Review of a minibinder against a deazaflavin-dependent oxidoreductase

The starting design was a 72-residue minibinder that set its first and fourth helices against the target, a deazaflavin-dependent oxidoreductase of the nitroreductase family. All structures and binding effects described here came from computation, not experiment.

Target sequence: MKFKAVLETKGRDTGKMHRVWLLAVKYEGKLYFSRRNTNSDWLKNAQKNPDVRIEFGGQSFAGRASLVSDDSLCKKISQLKYDDEKRANEPRVVLEVDYN

Starting binder sequence: QSSYEEFLDVLSSYIGESAARRLMRRLKGERLSKRERKEILDEYLEEYGITDDDAEEILINFEFAFPGEEEQ

On the binder's first helix, E6 and V10 met the target strand from R19 to W21. On the fourth, D52, D53, D54, E56 and E57 faced a basic patch that included target R35, R36 and R87, while I60, N61 and F64 gathered around target W21. Each variant was compared with the parent sequence, meaning the best design up to that point. Mutated positions always belong to the binder.

The first variant combined E to Y at position 57, I to M at position 60 and F to M at position 64. E57 had bonded to target R35 and W42, and both I60 and F64 had rested on target K4 and W21. This binder was predicted to bind far more loosely. It could not be placed reliably, so its contacts were unknown and no single mutation could be blamed.

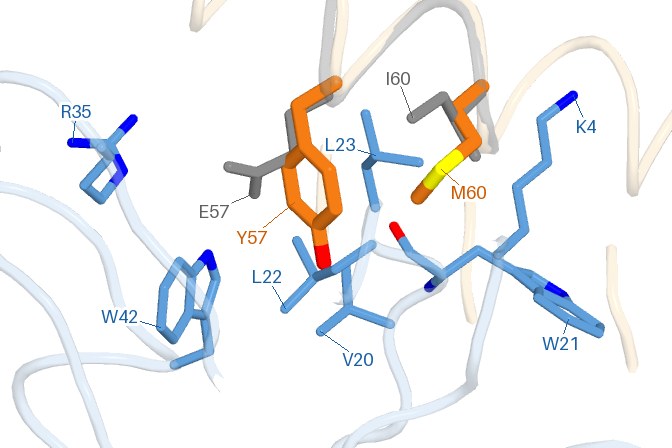
E to Y at 57 and I to M at 60, overlaid on the earlier pose, with old side chains gray, new ones orange and target residues, including W21, R35 and W42, blue. Each close-up shows one of several predicted models, with close polar atoms joined by dashes; the text follows the consensus of the predictions, so the two can differ.

The next paired S to T at position 2, a loop site with no lasting target contact, and F to M at position 64, beside target K4 and W21. Together they improved the predicted affinity, and both were carried forward. T2 stayed free and M64 lay against target W21. A flexible methionine may have fitted the indole more comfortably, though its effect was not isolated.

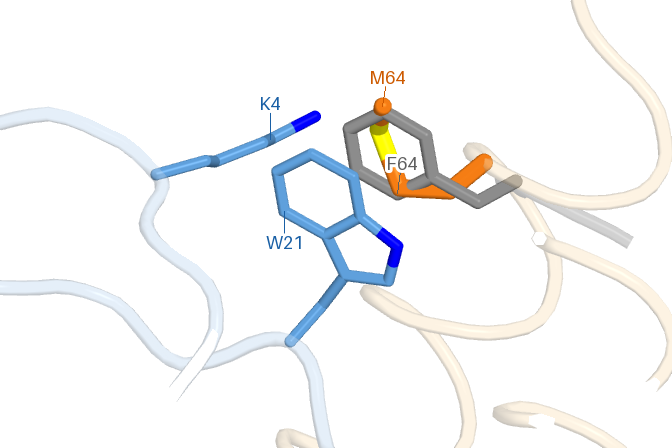
F to M at 64, beside target K4 and W21.

D to E at position 53, E to L at position 57 and E to Q at position 63 altered acids that had paired with target R87, R35 and K4, respectively. Relative to the parent sequence, the variant was expected to bind far worse. E53 reached target R92, L57 touched only target V20, and Q63 grazed target K4. Leucine could not reproduce the bonds to target R35 and W42, a plausible part of the cost.

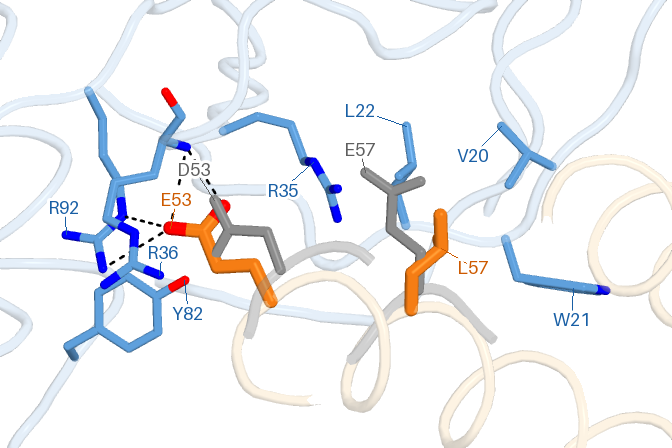
D to E at 53 and E to L at 57, with target V20, R35, R36 and R92.

S to E at position 13 replaced a first-helix serine that only brushed target D41. In this variant, computed recognition of the target was far poorer. The binder adopted a different pose, with E13 engaging target R35, R36, Y82 and R92. In this background, the added acid may have competed with the fourth helix for the basic patch.

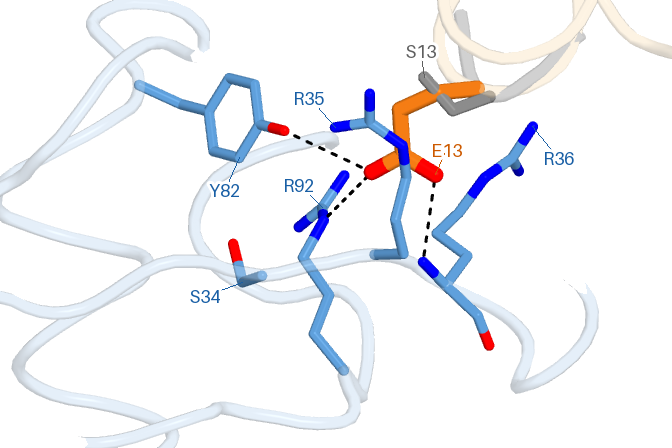
S to E at 13, with the old binder overlaid on the new pose near target R35, R36, Y82 and R92.

D to Y at position 53 came with E to L at position 56. Both acids had paired with target R87, and D53 had also hydrogen-bonded to the backbone of target R36. The modelled binding was much looser. The binder moved, placing Y53 on target K2 and L56 on target L23, perhaps because too little acidic character remained to hold it at the arginines.

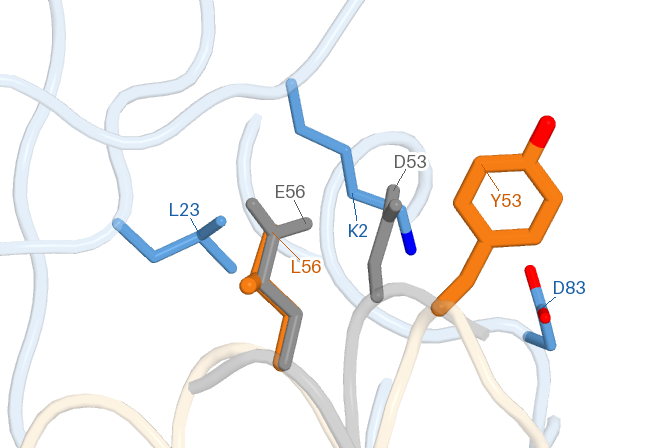
D to Y at 53 and E to L at 56, with the old binder overlaid on the new pose near target K2 and L23.

E to I at position 6 replaced a glutamate that lay against target R19 and W21 and formed a salt bridge with the arginine. Introduced alone, it greatly improved the predicted affinity and entered the parent sequence. I6 covered target R19, V20 and W21, and binder S3 gained a hydrogen bond to that tryptophan. Nonpolar packing along this strand was apparently worth more than the charge pair.

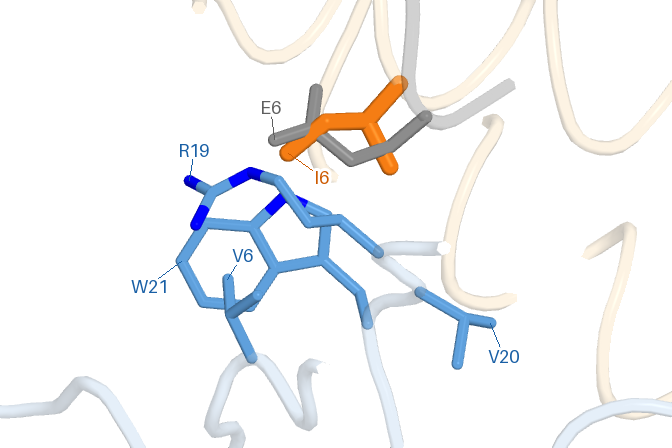
E to I at 6, against target R19, V20 and W21.

Q to Y at position 1, D to E at position 52 and M to L at position 64 changed residues that met target R19, R36 and the K4–W21 surface, respectively. Against the parent sequence, predicted binding was far worse. All three kept their partners, but Y1 lacked the hydrogen bond to target R19, E52 kept its salt bridge without the packing, and binder S3 lost its bond to target W21. These modest changes did not clearly explain so large a drop.

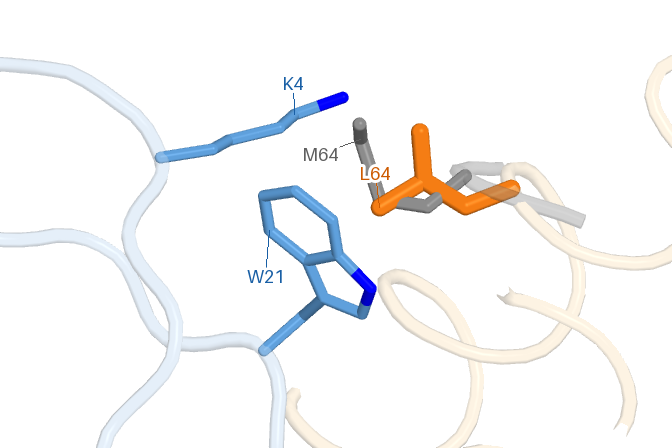
M to L at 64, beside target K4 and W21.

E to P at position 57 and M to P at position 64 replaced one residue bonded to target R35 and W42 and another resting on target K4 and W21. Computed recognition was much poorer than in the parent sequence, and no dependable pose emerged. Proline lacks the backbone hydrogen-bond donor that a helix uses, so the pair probably distorted the fourth helix.

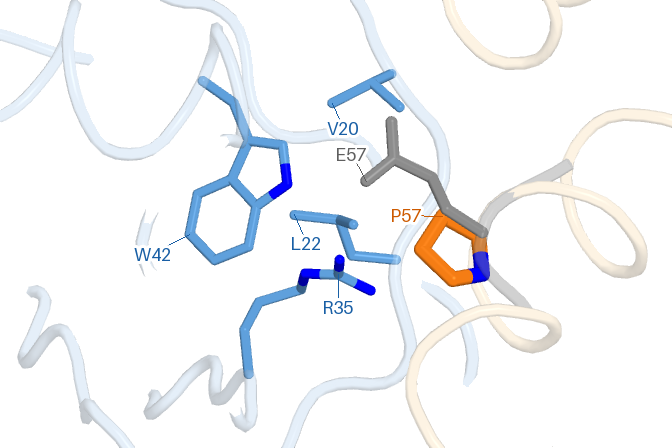
E to P at 57, with target V20, L22, R35 and W42.

Another variant carried I to P at position 6, D to P at position 54 and E to H at position 56. I6 had covered target R19 to W21, while D54 and E56 had paired with target R35 and R87. It was predicted to hold the target far more loosely, and its placement was uncertain. Prolines in both contacting helices may have added backbone strain to the loss of those side chains.

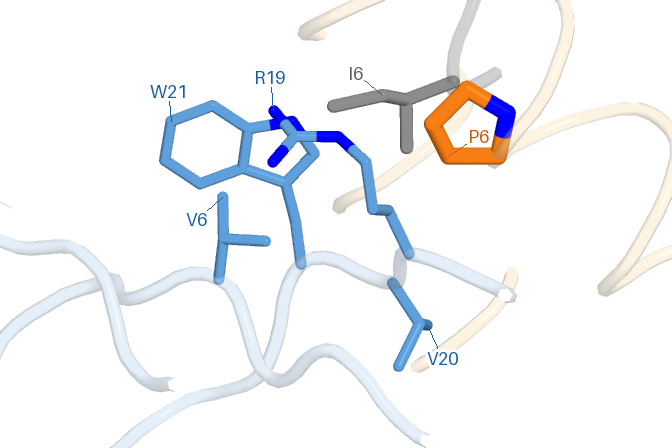
I to P at 6, with target R19, V20 and W21.

Y to F at position 48 removed a hydroxyl from a third-helix residue with no persistent target contact. The predicted affinity was conserved, and the parent sequence stayed unchanged. F48 also remained off the interface, which likely explained the indifference.

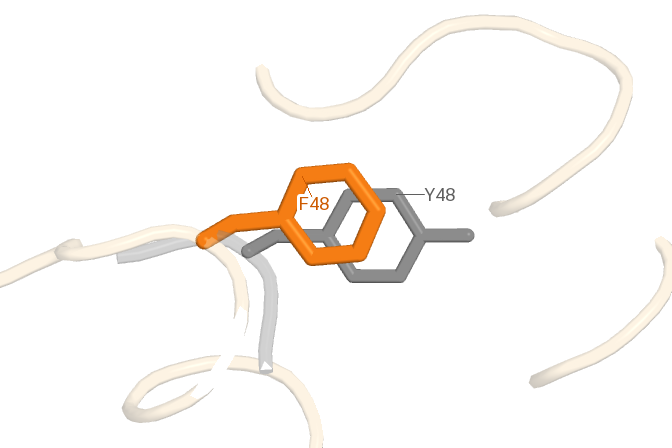
Y to F at 48, with no target residue near enough to draw.

Q to Y at position 1 was next paired with E to Y at position 57. Q1 had hydrogen-bonded to target R19, and E57 had bonded to target R35 and W42 while lying over V20 and L22. Relative to the parent sequence, the pair was expected to bind far worse. Both tyrosines touched the same partners without the polar bonds, and binder V10 and I60 lost contact with target V20 and K4, respectively. Aromatic bulk seemed a poor substitute for those bonds, though the two mutations were not separated.

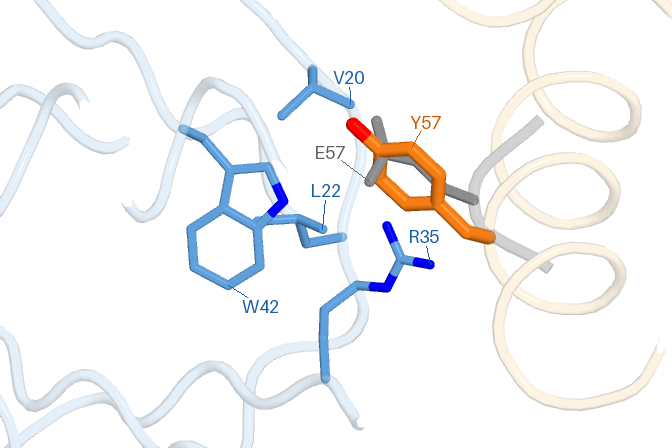
E to Y at 57, among target V20, L22, R35 and W42.

D to Q at position 52 and D to Y at position 53 replaced two acids paired with target R36, while M to F at position 64 restored the original ring by target K4 and W21. In this variant, predicted recognition was far poorer. Q52 skimmed target R87, Y53 leaned on target R36 and R87, and F64 kept the methionine's partners. Losing the salt bridges to target R36 was a likely cause.

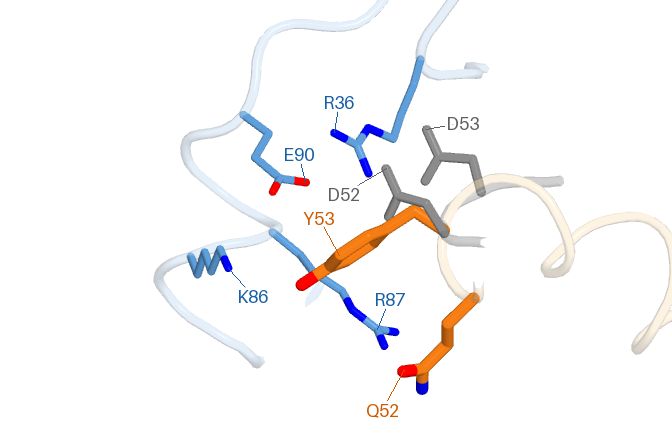
D to Y at 53 and D to Q at 52, with the old binder overlaid on the new pose near target R36 and R87.

S to A at position 3 removed the hydroxyl that hydrogen-bonded to target W21. This binder was predicted to bind much like the parent sequence and was not kept. A3 hardly reached the tryptophan, suggesting that the bond contributed little and that the earlier gain at position 6 came mainly from packing.

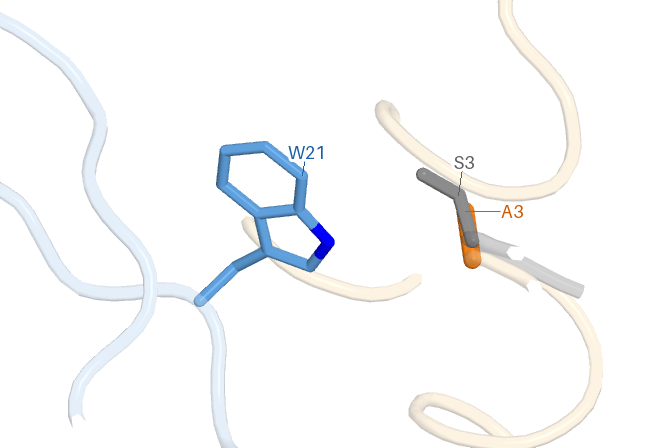
S to A at 3, beside target W21.

E to N at position 56 and E to V at position 63 replaced the salt-bridge partners of target R87 and K4. The computed affinity was roughly conserved, and the parent sequence stood. N56 made no regular contact and V63 only grazed target K4. Both bridges thus appeared dispensable, as charge pairs exposed to water often are.

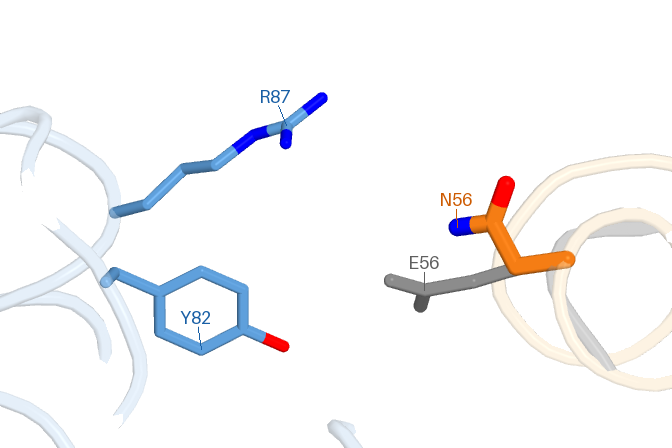
E to N at 56, near target Y82 and R87.

D to G at position 52, D to P at position 53 and E to Q at position 63 removed two acids at target R36 and one at target K4. Compared with the parent sequence, the variant was expected to bind much worse. The pose shifted, with P53 meeting target K81 and Y82, G52 and Q63 disengaged, and binder I6 leaving target W21. The aspartates may have kept the binder in register, although glycine and proline could also have unsettled the helix.

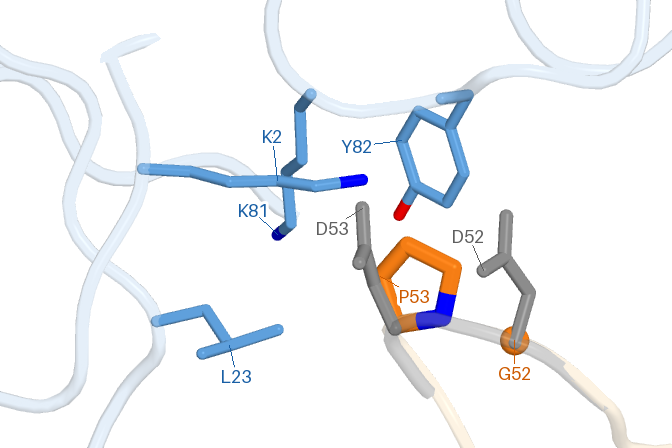
D to P at 53 and D to G at 52, with the old binder overlaid on the new pose near target K81 and Y82.

I to D at position 6 put a short acid where isoleucine had spanned target R19, V20 and W21. Modelled recognition was poorer than in the parent sequence. D6 formed a salt bridge with target R19 but gave up the packing, and binder Q1 and S3 lost their hydrogen bonds. As with glutamate, charge pairing here seemed less useful than nonpolar coverage.

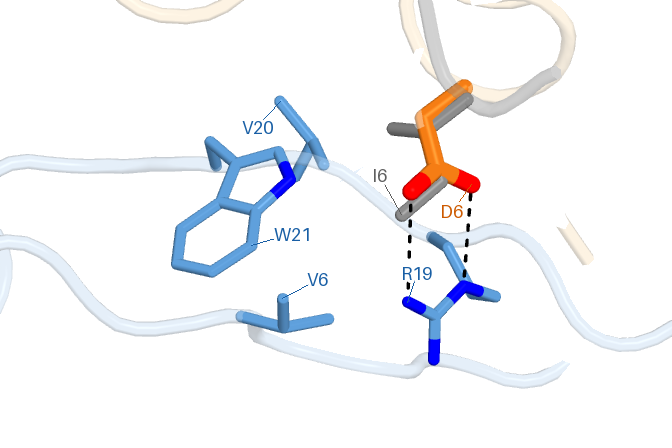
I to D at 6, with target R19, V20 and W21.

Q to K at position 1, V to Y at position 10 and D to Q at position 54 changed residues that met target R19, V20 and R35, respectively. Predicted binding was far looser. K1 touched target R19 without a hydrogen bond, Y10 stayed on target V20, and Q54 scarcely reached target R35. The lost salt bridge, the larger ring or a lysine beside an arginine could each have contributed.

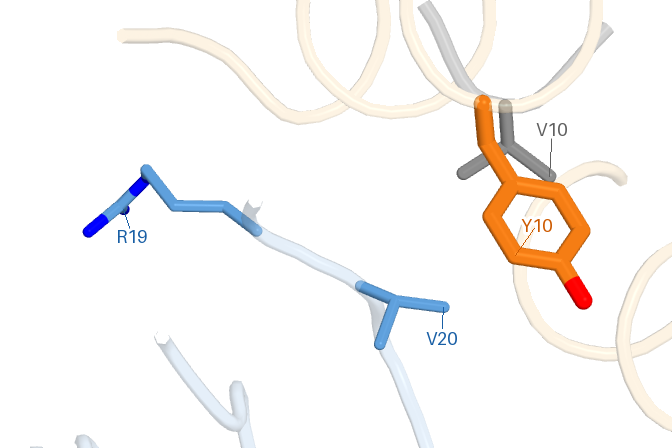
V to Y at 10, beside target R19 and V20.

E to V at position 56 and E to Y at position 57 were combined with N to M at position 61. The glutamates had paired with target R87 and R35, and N61 had hydrogen-bonded to the backbone of target W21. The predicted affinity was severely compromised, with no trustworthy pose to inspect. Since position 56 had already tolerated losing its charge, the other two mutations were likelier causes.

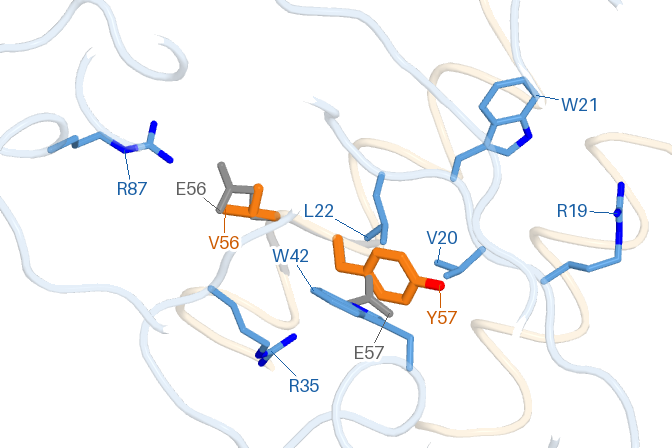
E to Y at 57 and E to V at 56, overlaid on the earlier pose near target R35, W42 and R87.

Y to R at position 4, S to E at position 13 and T to D at position 51 changed residues with no sustained contact beyond the light touch of S13 on target D41. Relative to the parent sequence, this variant was predicted to bind better, and all three were kept. R4 remained free, D51 brushed target N37, and binder E56 gained packing on target Y82. E13 lay against target D41 and hydrogen-bonded to its backbone despite their like charges. The same glutamate had earlier accompanied a different pose and a large loss, so its effect apparently depended on context, perhaps on I6 or the two accompanying mutations. None of the three could be credited alone.

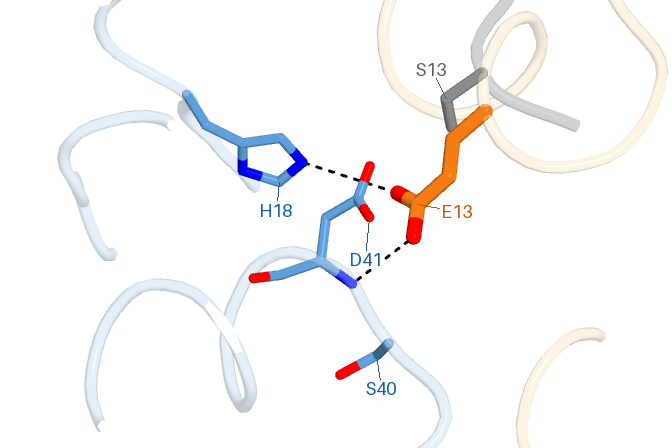
S to E at 13, near target H18, S40 and D41.

That variant was the best overall, with a confidently modelled interface and far better predicted binding than the start. It carried T2, R4, I6, E13, D51 and M64.

Final binder sequence: QTSREIFLDVLSEYIGESAARRLMRRLKGERLSKRERKEILDEYLEEYGIDDDDAEEILINFEMAFPGEEEQ

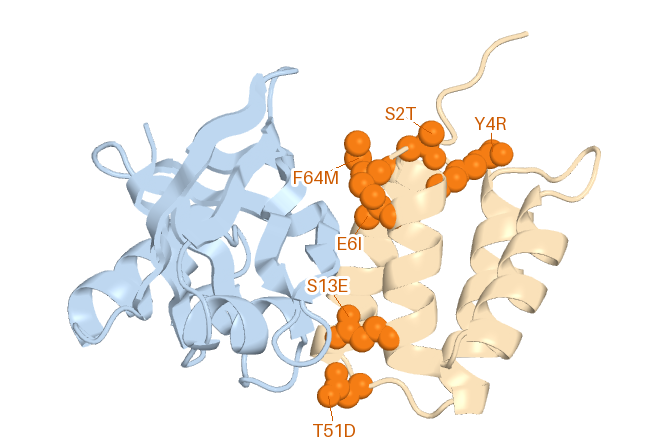
The whole final complex, with the target pale blue, the binder pale orange and side chains that differ from the start as orange spheres.

The predictions favored a binder that covered the target strand from R19 to L23 with nonpolar side chains and offered acids to target R35 and R36. The clearest preference was for isoleucine over an acid at binder position 6. Binder V10, I60 and M64 extended that packing, and N61 bonded to the strand's backbone. Evidence from combined mutations favored keeping aspartates at 52 to 54 and glutamate at 57, which joined target R35 and W42. Binder positions 3, 48, 56 and 63 tolerated some change, while glutamate at 13 was acceptable only in context. The predictions argued against prolines in the contacting helices and against trading the central acids for aromatic or aliphatic side chains.